User: The target is the PsbP C-terminal domain-containing protein from Tunicatimonas.

Target sequence: MKKIVIFLILSFTTELFSGFRSYEDKFVKVEVSEDISVSLPQSFQKMTEDQMQQKFLSARPPLAAYTSPDQVADFGVNVSNTRWQASDLPILKDFYRSSLLELYDEIDFVEEGIHTVNNAEMVYFEFTSVVKQDEDSIVPKPPVHQYTYVQYAIHKDKALVFTFSCPTRRKEQWQPTAQRIMTSVKMK

Starting minibinder: MIKLKKKFKSFSKNPNNVPVYDLEEVLKLANEKVAKYIRKAIEALRAEGKLSPKVRYVFVGKDGTVFLLNEEGRIIYVGKYEEEEE

Predicted complex (target, then binder):
């Protein structure tokens, strides 16, 4: 009787931990637009206008933006105003690489290149970065440390920009998800 | 390397935020060496008959890379500015 109860308790706790692992997000297809789809973790939620205002400042609004339930990991799709022919992809890589170097106070590239995603060639950068707060701010704030996976595709003469980001301290947790999201992108 | 002054308080960590500036503003605000390089690049485009799409925007990267863009946001020049050593 006591041994059976102890075994059931251990079995229950093991199932709880296994259930915890079994509750890892399933990926679901999301239609970003008529022409664009991506697979996201089922738990990702479309950002509200307030969330976008808090996470994006004066930026051009995204086509779509999504966040994890704890609002730690973000995925967004943007359209750039720059114009590109399909043959310009290497020049696009050089342009956005230089842009990334300007945006951040520190940047460490984990990987970069051009790869094929579901029959579309895309420029990609995977990096960690630091942004130091404005020294003119009345309230000093700590530097922002971020992990980013960004992809660029030429679509109808414009760059589509697919961005995943989270705090650098969460990179190990989120990097496999970011990679899976980015390889799931489909465009007509 | 010579940096152009940007007017922003803070911004999202969105790679879509490209620091492209109006050509006339860059020519007024950049130091003389950078401005001279940009004017020389424009003259090279003119001499080659490549100014049908007029230069409208400029991006100068920290690494000295210079991009000139037309009104449609298409890159029509790529080059690299390097400071001369004495």
């Amino acid at each position: 009787m006591k041994k059976i109860v102890i075994f059931l308790i251990l079995s229950f706790t093991t199932e709880l931990f296994s259930g915890f692992r079994s509750y890892e997000d399933k990926f679901v297809k999301v239609e970003v637009s008529e022409d664009i789809s991506v697979s996201l973790p089922q738990s990702f939620q479309k950002m509200t206008e307030d969330q976008m205002q808090q996470k994006f400042l004066s930026a051009r609004p995204p086509l779509a933006a999504y966040t994890s339930p704890d609002q730690v990991a973000d995925f967004g799709v943007n359209v750039s105003n720059t114009r590109w022919q399909a043959s310009d992809l290497p020049i696009l890589k050089d342009f956005y690489r230089s842009s990334l170097l300007e945006l951040y106070d520190e940047i460490d590239f984990v990987e970069e290149g051009i790869h094929t995603v579901n029959n579309a060639e895309m420029v990609y950068f995977e990096f960690t970065s630091v942004v130091k707060q404005d020294e003119d701010s009345i309230v000093p704030k700590p530097p922002v440390h971020q992990y980013t996976y960004v992809q660029y595709a030429i679509h109808k003469d414009k760059a589509l920009v697919f961005t995943f980001s989270c705090p650098t301290r969460r990179k190990e947790q989120w990097q496999p998800t970011a990679q899976r999201i980015m390889t799931s992108v489909k465009m007509k | 390397m010579i940096k152009l002054k940007k007017k922003f308080k803070s911004f999202s960590k969105n790679p879509n935020n490209v620091p492209v500036y109006d050509l006339e503003e860059v020519l007024k605000l950049a130091n003389e060496k950078v401005a001279k390089y940009i004017r020389k690049a424009i003259e090279a485009l003119r001499a080659e008959g490549k100014l049908s799409p007029k230069v409208r925007y400029v991006f100068v990267g920290k690494d000295g890379t210079v991009f000139l863009l037309n009104e449609e946001g298409r890159i029509i020049y790529v080059g690299k500015y390097e400071e001369e050593e004495e």

Reply: All structures and effects on binding discussed here are computed, and none has been tested experimentally.

User: Binder G61, in the first strand, only grazes target E102. Is G61L an improvement over the starting design?

Reply: No, it's a predicted step backward, with no reliable bound pose. Leucine may be too bulky for this spot.

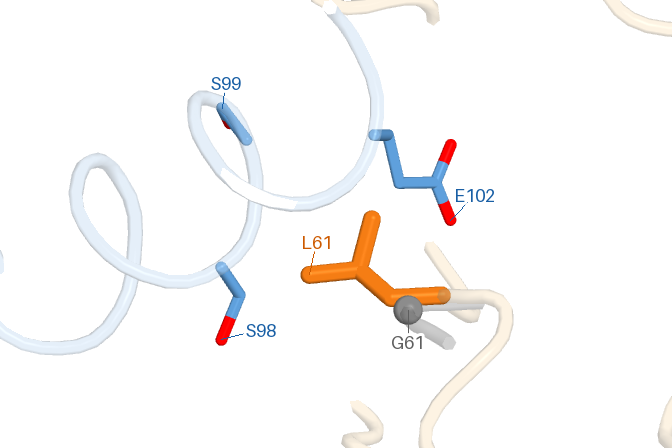
G61L near target S98, S99 and E102, with the old side chain gray, the new one orange and the target's residues blue. In every panel, a dashed line is a polar contact in that particular model; some don't hold up in repeat predictions, and the text doesn't count them.

User: Is G61A, at that same glycine, a stronger or weaker binder?

Reply: Stronger, by prediction, so it becomes the running best. A61 lightly touches target S98 and E102. A methyl group probably fits where leucine cannot, and may steady the strand.

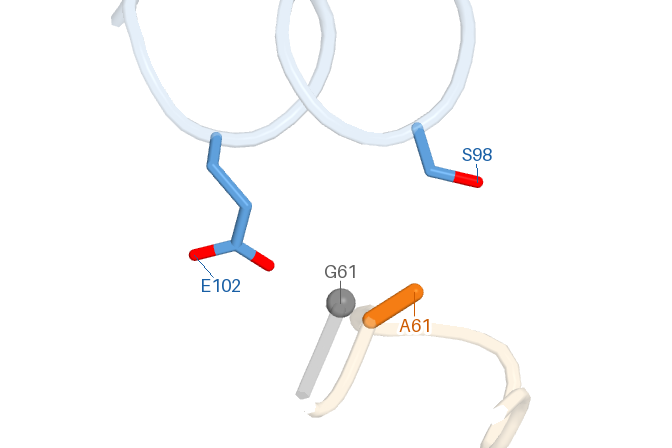
G61A beside target S98 and E102.

User: Binder K62 lies against target L101 and E102, hydrogen-bonding to the L101 backbone. Binder R74 rests on target R83 and forms a salt bridge with D157. Does K62R+R74Q give the target a stronger partner?

Reply: No, a much weaker one is predicted, with no dependable pose. Glutamine cannot keep the salt bridge and arginine may not reproduce lysine's fit, but either edit could be responsible.

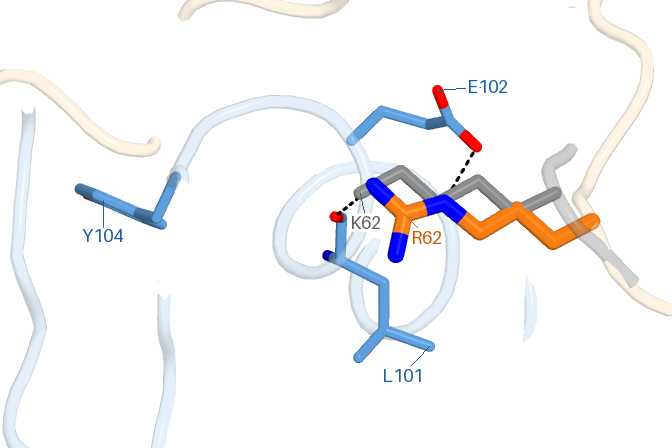
K62R with target L101, E102 and Y104.

User: Binder S12 contacts target L57 and binder N16 contacts target N78. Binder V60 grazes target E102, and binder L69 grazes target T82 and F95. Does S12G+N16D+V60L+L69A bring about stronger binding?

Reply: No, modelled binding weakens sharply. The pose shifts, and D16 hydrogen-bonds to target S80, Y96 and S99. However, G12 and A69 make no lasting contact, binder K13 leaves target L103 and V131, and binder P15 leaves target L100. The new bonds apparently fail to offset the disruption.

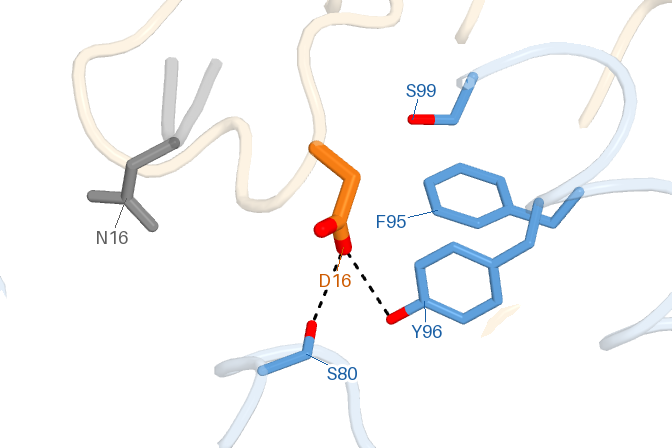
N16D with target S80, F95, Y96 and S99, the old binder overlaid on the new pose.

User: Binder F11 has no stable contact at this stage, and binder E72 brushes target N81 and R83. With K62 and L69 placed as before, is F11T+K62Y+L69A+E72K an improvement?

Reply: No, it's a large predicted step backward, without a credible pose. Losing the lysine beside acidic target E102 may matter, though no edit is isolated.

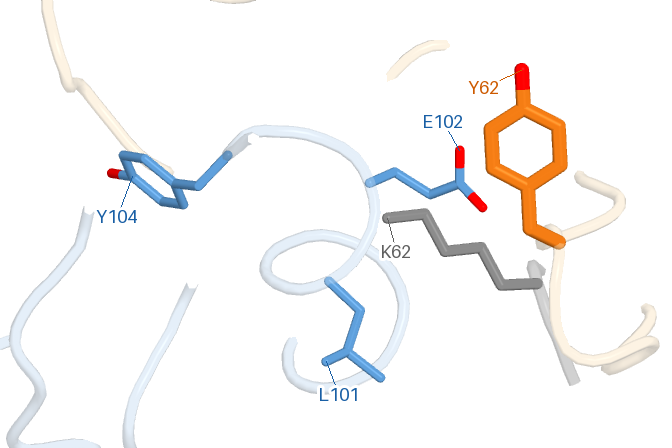
K62Y with target L101, E102 and Y104.

User: Binder I75 sits against target W84 and F95. Is I75V stronger or weaker?

Reply: Stronger in the model, and it is the new running best. V75 keeps both aromatic partners, and binder L69 now packs against target F95. The smaller side chain may let this hydrophobic cluster settle closer.

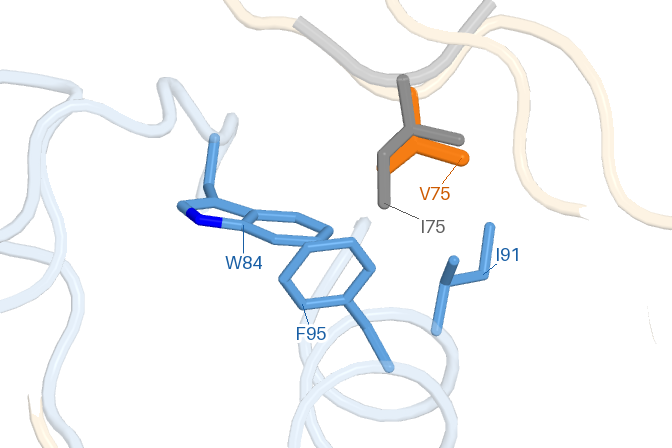
I75V with target W84, I91 and F95.

User: Binder V60 only skims target E102. Could you check whether V60R makes a stronger partner?

Reply: It makes a much weaker one, by prediction. R60 still only skims target E102, so contacts don't explain the drop. Valine may be needed to support the binder's own fold.

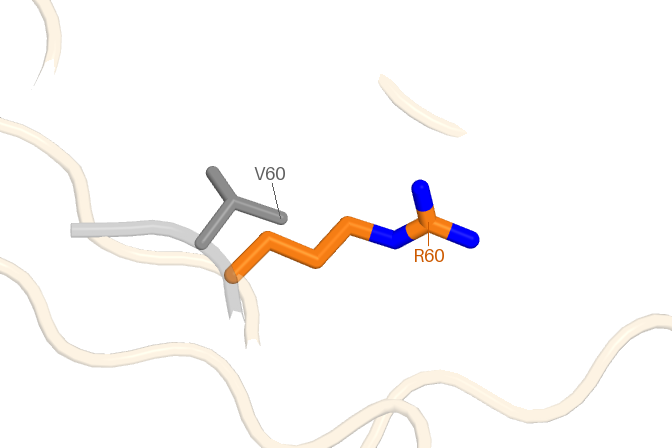
V60R, with no target residue close enough to draw.

User: Binder N16 hydrogen-bonds to target N78 and touches V161, while binder N17 hydrogen-bonds to target L57 and S99. Binder F67 covers target D94, F95 and S98, and binder L69 meets that F95 too. Does N16D+N17V+F67H+L69I strengthen binding?

Reply: No, predicted binding matches the running best, which stays. The hydrogen bonds to target N78 and L57 vanish, and H67 keeps only target F95, as does I69. V17 gains target L103, perhaps compensating.

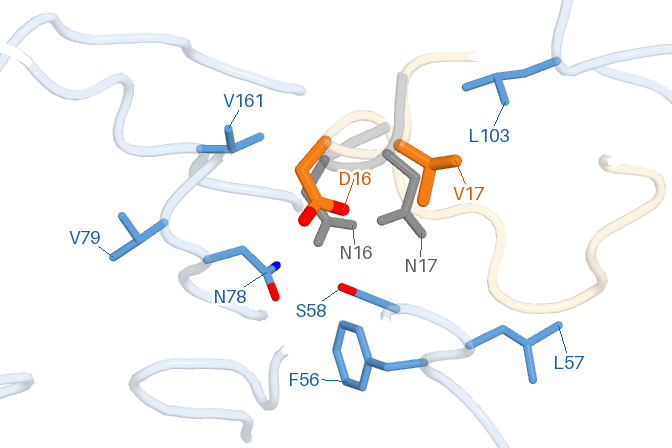
N16D and N17V with target F56, L57, S58, N78, V79, L103 and V161.

User: Binder K5 has no lasting contact, and binder N16 still meets target N78 and V161. Is K5R+N16A an improvement?

Reply: Yes, a predicted improvement, and both edits carry forward. R5 forms a salt bridge with target E102, and A16 keeps its packing without the hydrogen bond. Binder F8, K9 and E72 gain contacts with target L103, D105 and R83, respectively. Charge pairing may help, and the asparagine seems dispensable, but the credit can't be divided.

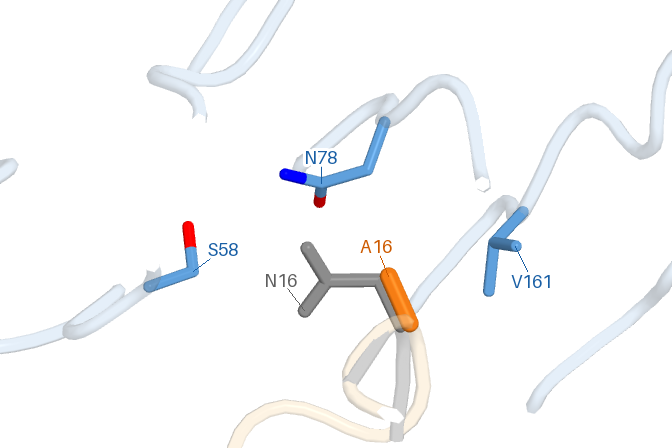
N16A with target S58, N78 and V161.

User: Binder P15 nestles against target L100, V150 and T163, its backbone bonded to Y152. Binder N17 bonds to target S99, binder L69 touches target F95, and binder S10 has no steady partner. Is S10I+P15F+N17T+L69Y stronger or weaker?

Reply: Far weaker, the prediction says, and no convincing pose emerges. Aromatic rings at binder positions 15 or 69 could crowd these sites.

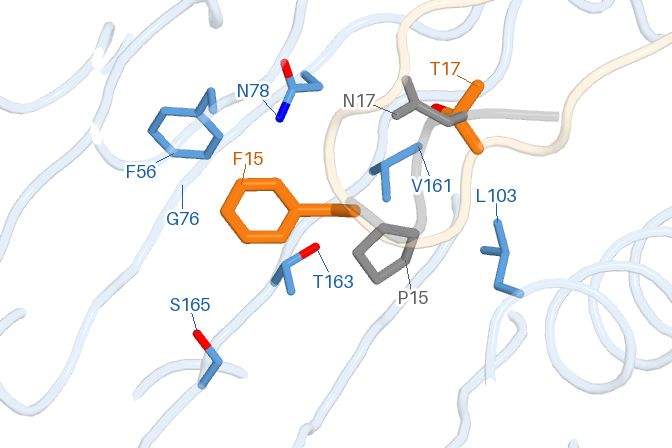
P15F and N17T with target F56, G76, N78, L103, V161, T163 and S165.

User: Binder K13 touches target V131, and binder N14 brushes target F56, S58, N78 and L103. With N17 and L69 as before, does K13F+N14G+N17K+L69H give a stronger partner?

Reply: No, a far weaker one is expected. F13 reaches target M47, F56, A65, F75 and G76, and H69 keeps target F95, but G14 and K17 hardly engage. Binder K9 loses its salt bridge to target D105, and binder R74 swaps target D157 for D88. Those disruptions may outweigh the new hydrophobic packing.

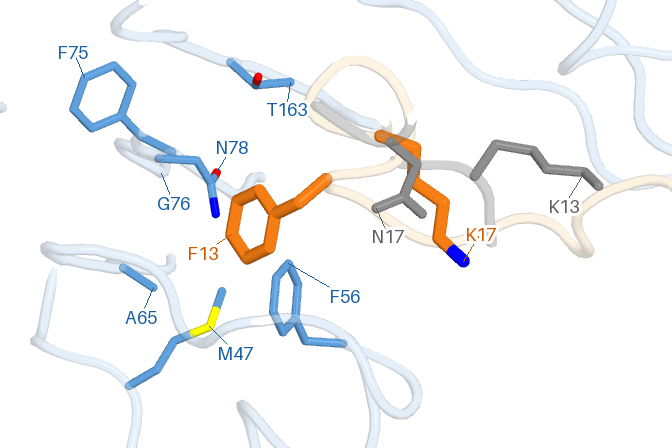
K13F and N17K with target M47, F56, A65, F75, G76, N78 and T163, the old binder overlaid on the new pose.

User: Binder P19 lies on target S99 and E102, and binder F59 on those plus F95 and S98. Binder R74 pairs with target D157, while binder F11 remains unengaged. Does F11Y+P19T+F59Y+R74Y bring stronger binding?

Reply: No, computed binding weakens greatly. Y11 reaches target K132 through D134, Y59 hydrogen-bonds to target S98, S99 and E102, and Y74 hydrogen-bonds to target D157. Yet T19 disengages, binder R5, F8 and V20 lose contacts, and the salt bridges from binder positions 5 and 74 are gone. Extra hydrogen bonds seem a poor trade here.

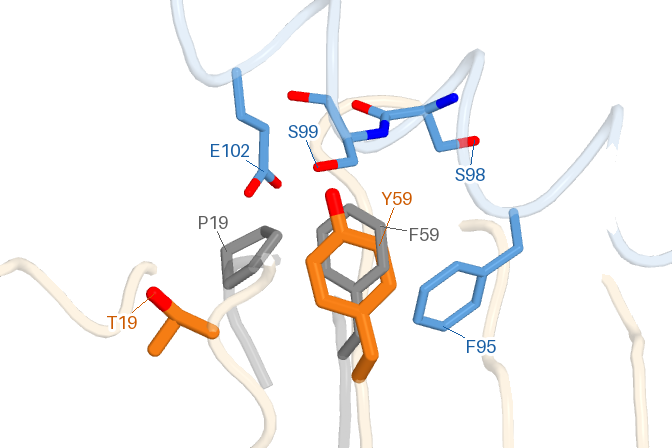
F59Y and P19T with target F95, S98, S99 and E102.

User: Binder R5 pairs with target E102, and binder F67 covers target D94, F95 and S98. Is R5M+F67H an improvement?

Reply: No, it's a step backward in the model. M5 makes no stable contact, H67 retains only target F95, and binder F8, K9 and V20 lose contacts. F67H appeared in an earlier neutral variant, so the lost charge is a plausible cause, though unproven.

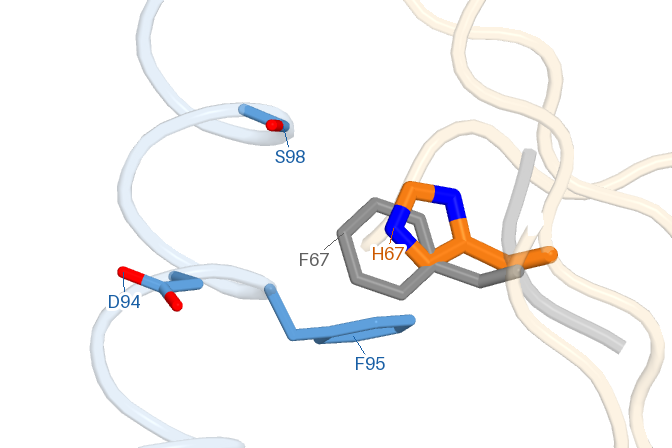
F67H with target D94, F95 and S98.

User: Binder K13 touches target V131, and binder P15 target L100, V150, T163 and Y152. Binder V18 rests on target F95 and Y96, and binder G73 shares a backbone hydrogen bond with target R83. Is K13E+P15L+V18P+G73Y stronger or weaker?

Reply: Stronger, as predicted, making it the running best. The pose shifts: E13 meets target S58, L15 keeps the old partners except target L100, P18 adds target S99, and Y73 adds target N81 while preserving the backbone bond. Binder A16 now bonds to target Y96, although binder R5 and K9 lose their salt bridges. Proline may stiffen the loop in a useful shape, but no edit earns sole credit.

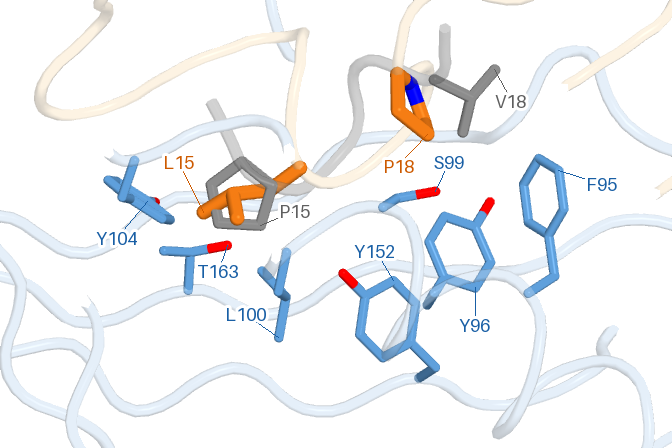
P15L and V18P with target F95, Y96, S99, L100, Y104, Y152 and T163.

User: Binder I76, in the third strand, has no steady target contact. Does I76V make a stronger partner?

Reply: No, an equivalent one by prediction, so it isn't kept. V76 is also off the interface, which probably explains the tolerance. Binder E13 gains a salt bridge with target R60, without evident benefit.

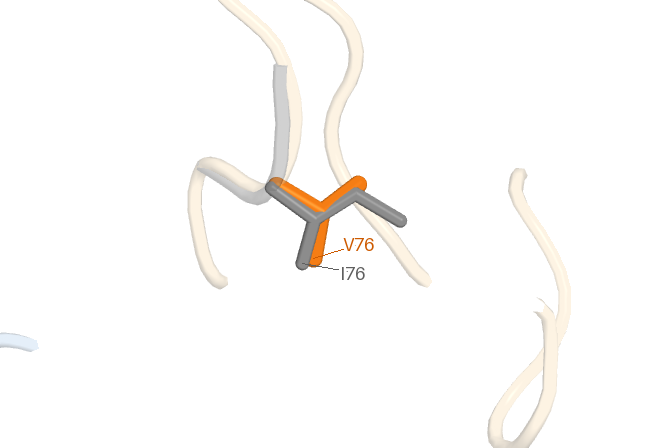
I76V, with no target residue near enough to draw.

User: Binder I2 likewise has no lasting contact. Does I2E bring about stronger binding?

Reply: No, modelled binding matches the running best, which stands. E2 finds no partner, and binder K9 loses target L57 while binder K62 loses its bond to target L101. Those contacts may be dispensable.

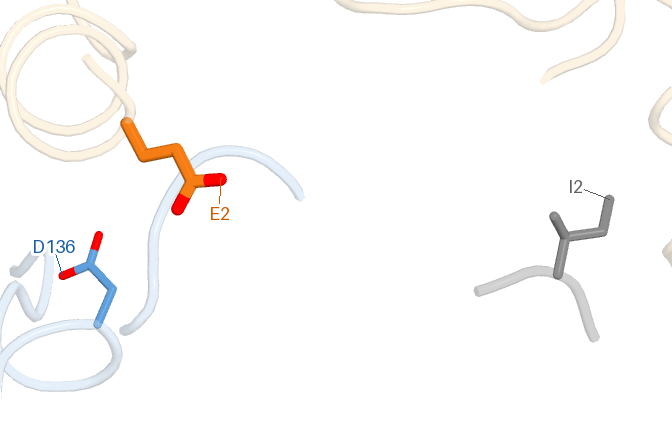
I2E near target D136, the old binder overlaid on the new pose.

User: Binder F11 now lies against target F56, D74, F75, G76 and T163. Is F11H an improvement?

Reply: No, it's predicted to be on par, and F11 stays. H11 instead hydrogen-bonds to target Y104 and touches Q146 and T148, while binder K9 and K62 lose the same contacts as with I2E. The loop seems to have alternative resting places.

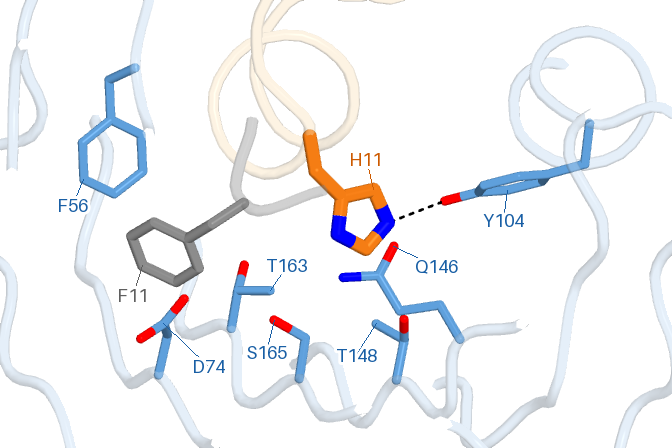
F11H with target F56, D74, Y104, Q146, T148, T163 and S165.

User: Which design is best overall, and what does this target want?

Reply: The best carries K5R+K13E+P15L+N16A+V18P+G61A+G73Y+I75V. Its modelled interface is confident, and it is predicted to bind far better than the start.

Final sequence: MIKLRKKFKSFSENLANPPVYDLEEVLKLANEKVAKYIRKAIEALRAEGKLSPKVRYVFVAKDGTVFLLNEEYRVIYVGKYEEEEE

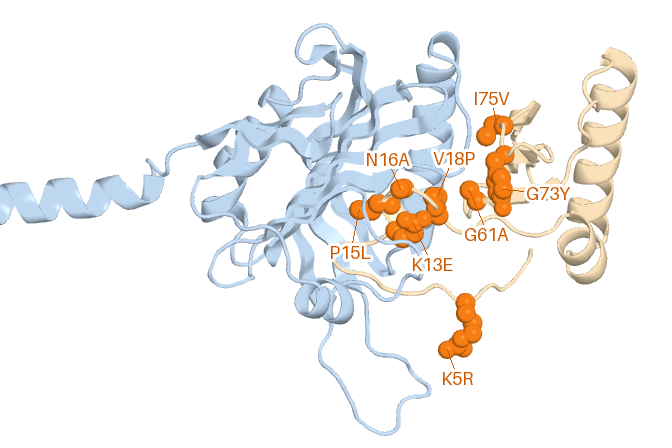
The final complex, target pale blue and binder pale orange, with side chains that differ from the start as orange spheres.

The predictions favor hydrophobic cover for the target helix bearing F95, supplied by binder P18, V20, F59, F67 and V75. Size matters nearby: alanine beats glycine and leucine at binder position 61, and valine beats isoleucine at 75.

They also favor nonpolar loop residues against the target's sheet, with binder L15 on target V150 and T163, and binder A16 on target N78 and V161. Binder position 11 accepts phenylalanine or histidine. At the edges, binder K6 pairs with target D105, binder K62 lies by target E102, binder R74 pairs with target D157, and the backbone of binder Y73 bonds to target R83.

The predictions argue against leucine at binder position 61 and arginine at 60. Replacing binder K62 or R74, or moving binder L69 away from leucine or isoleucine, also looks risky, although those edits only appear in combinations. Added hydrogen bonds or aromatic contacts are not favored when established packing and charge pairs are merely traded away for them.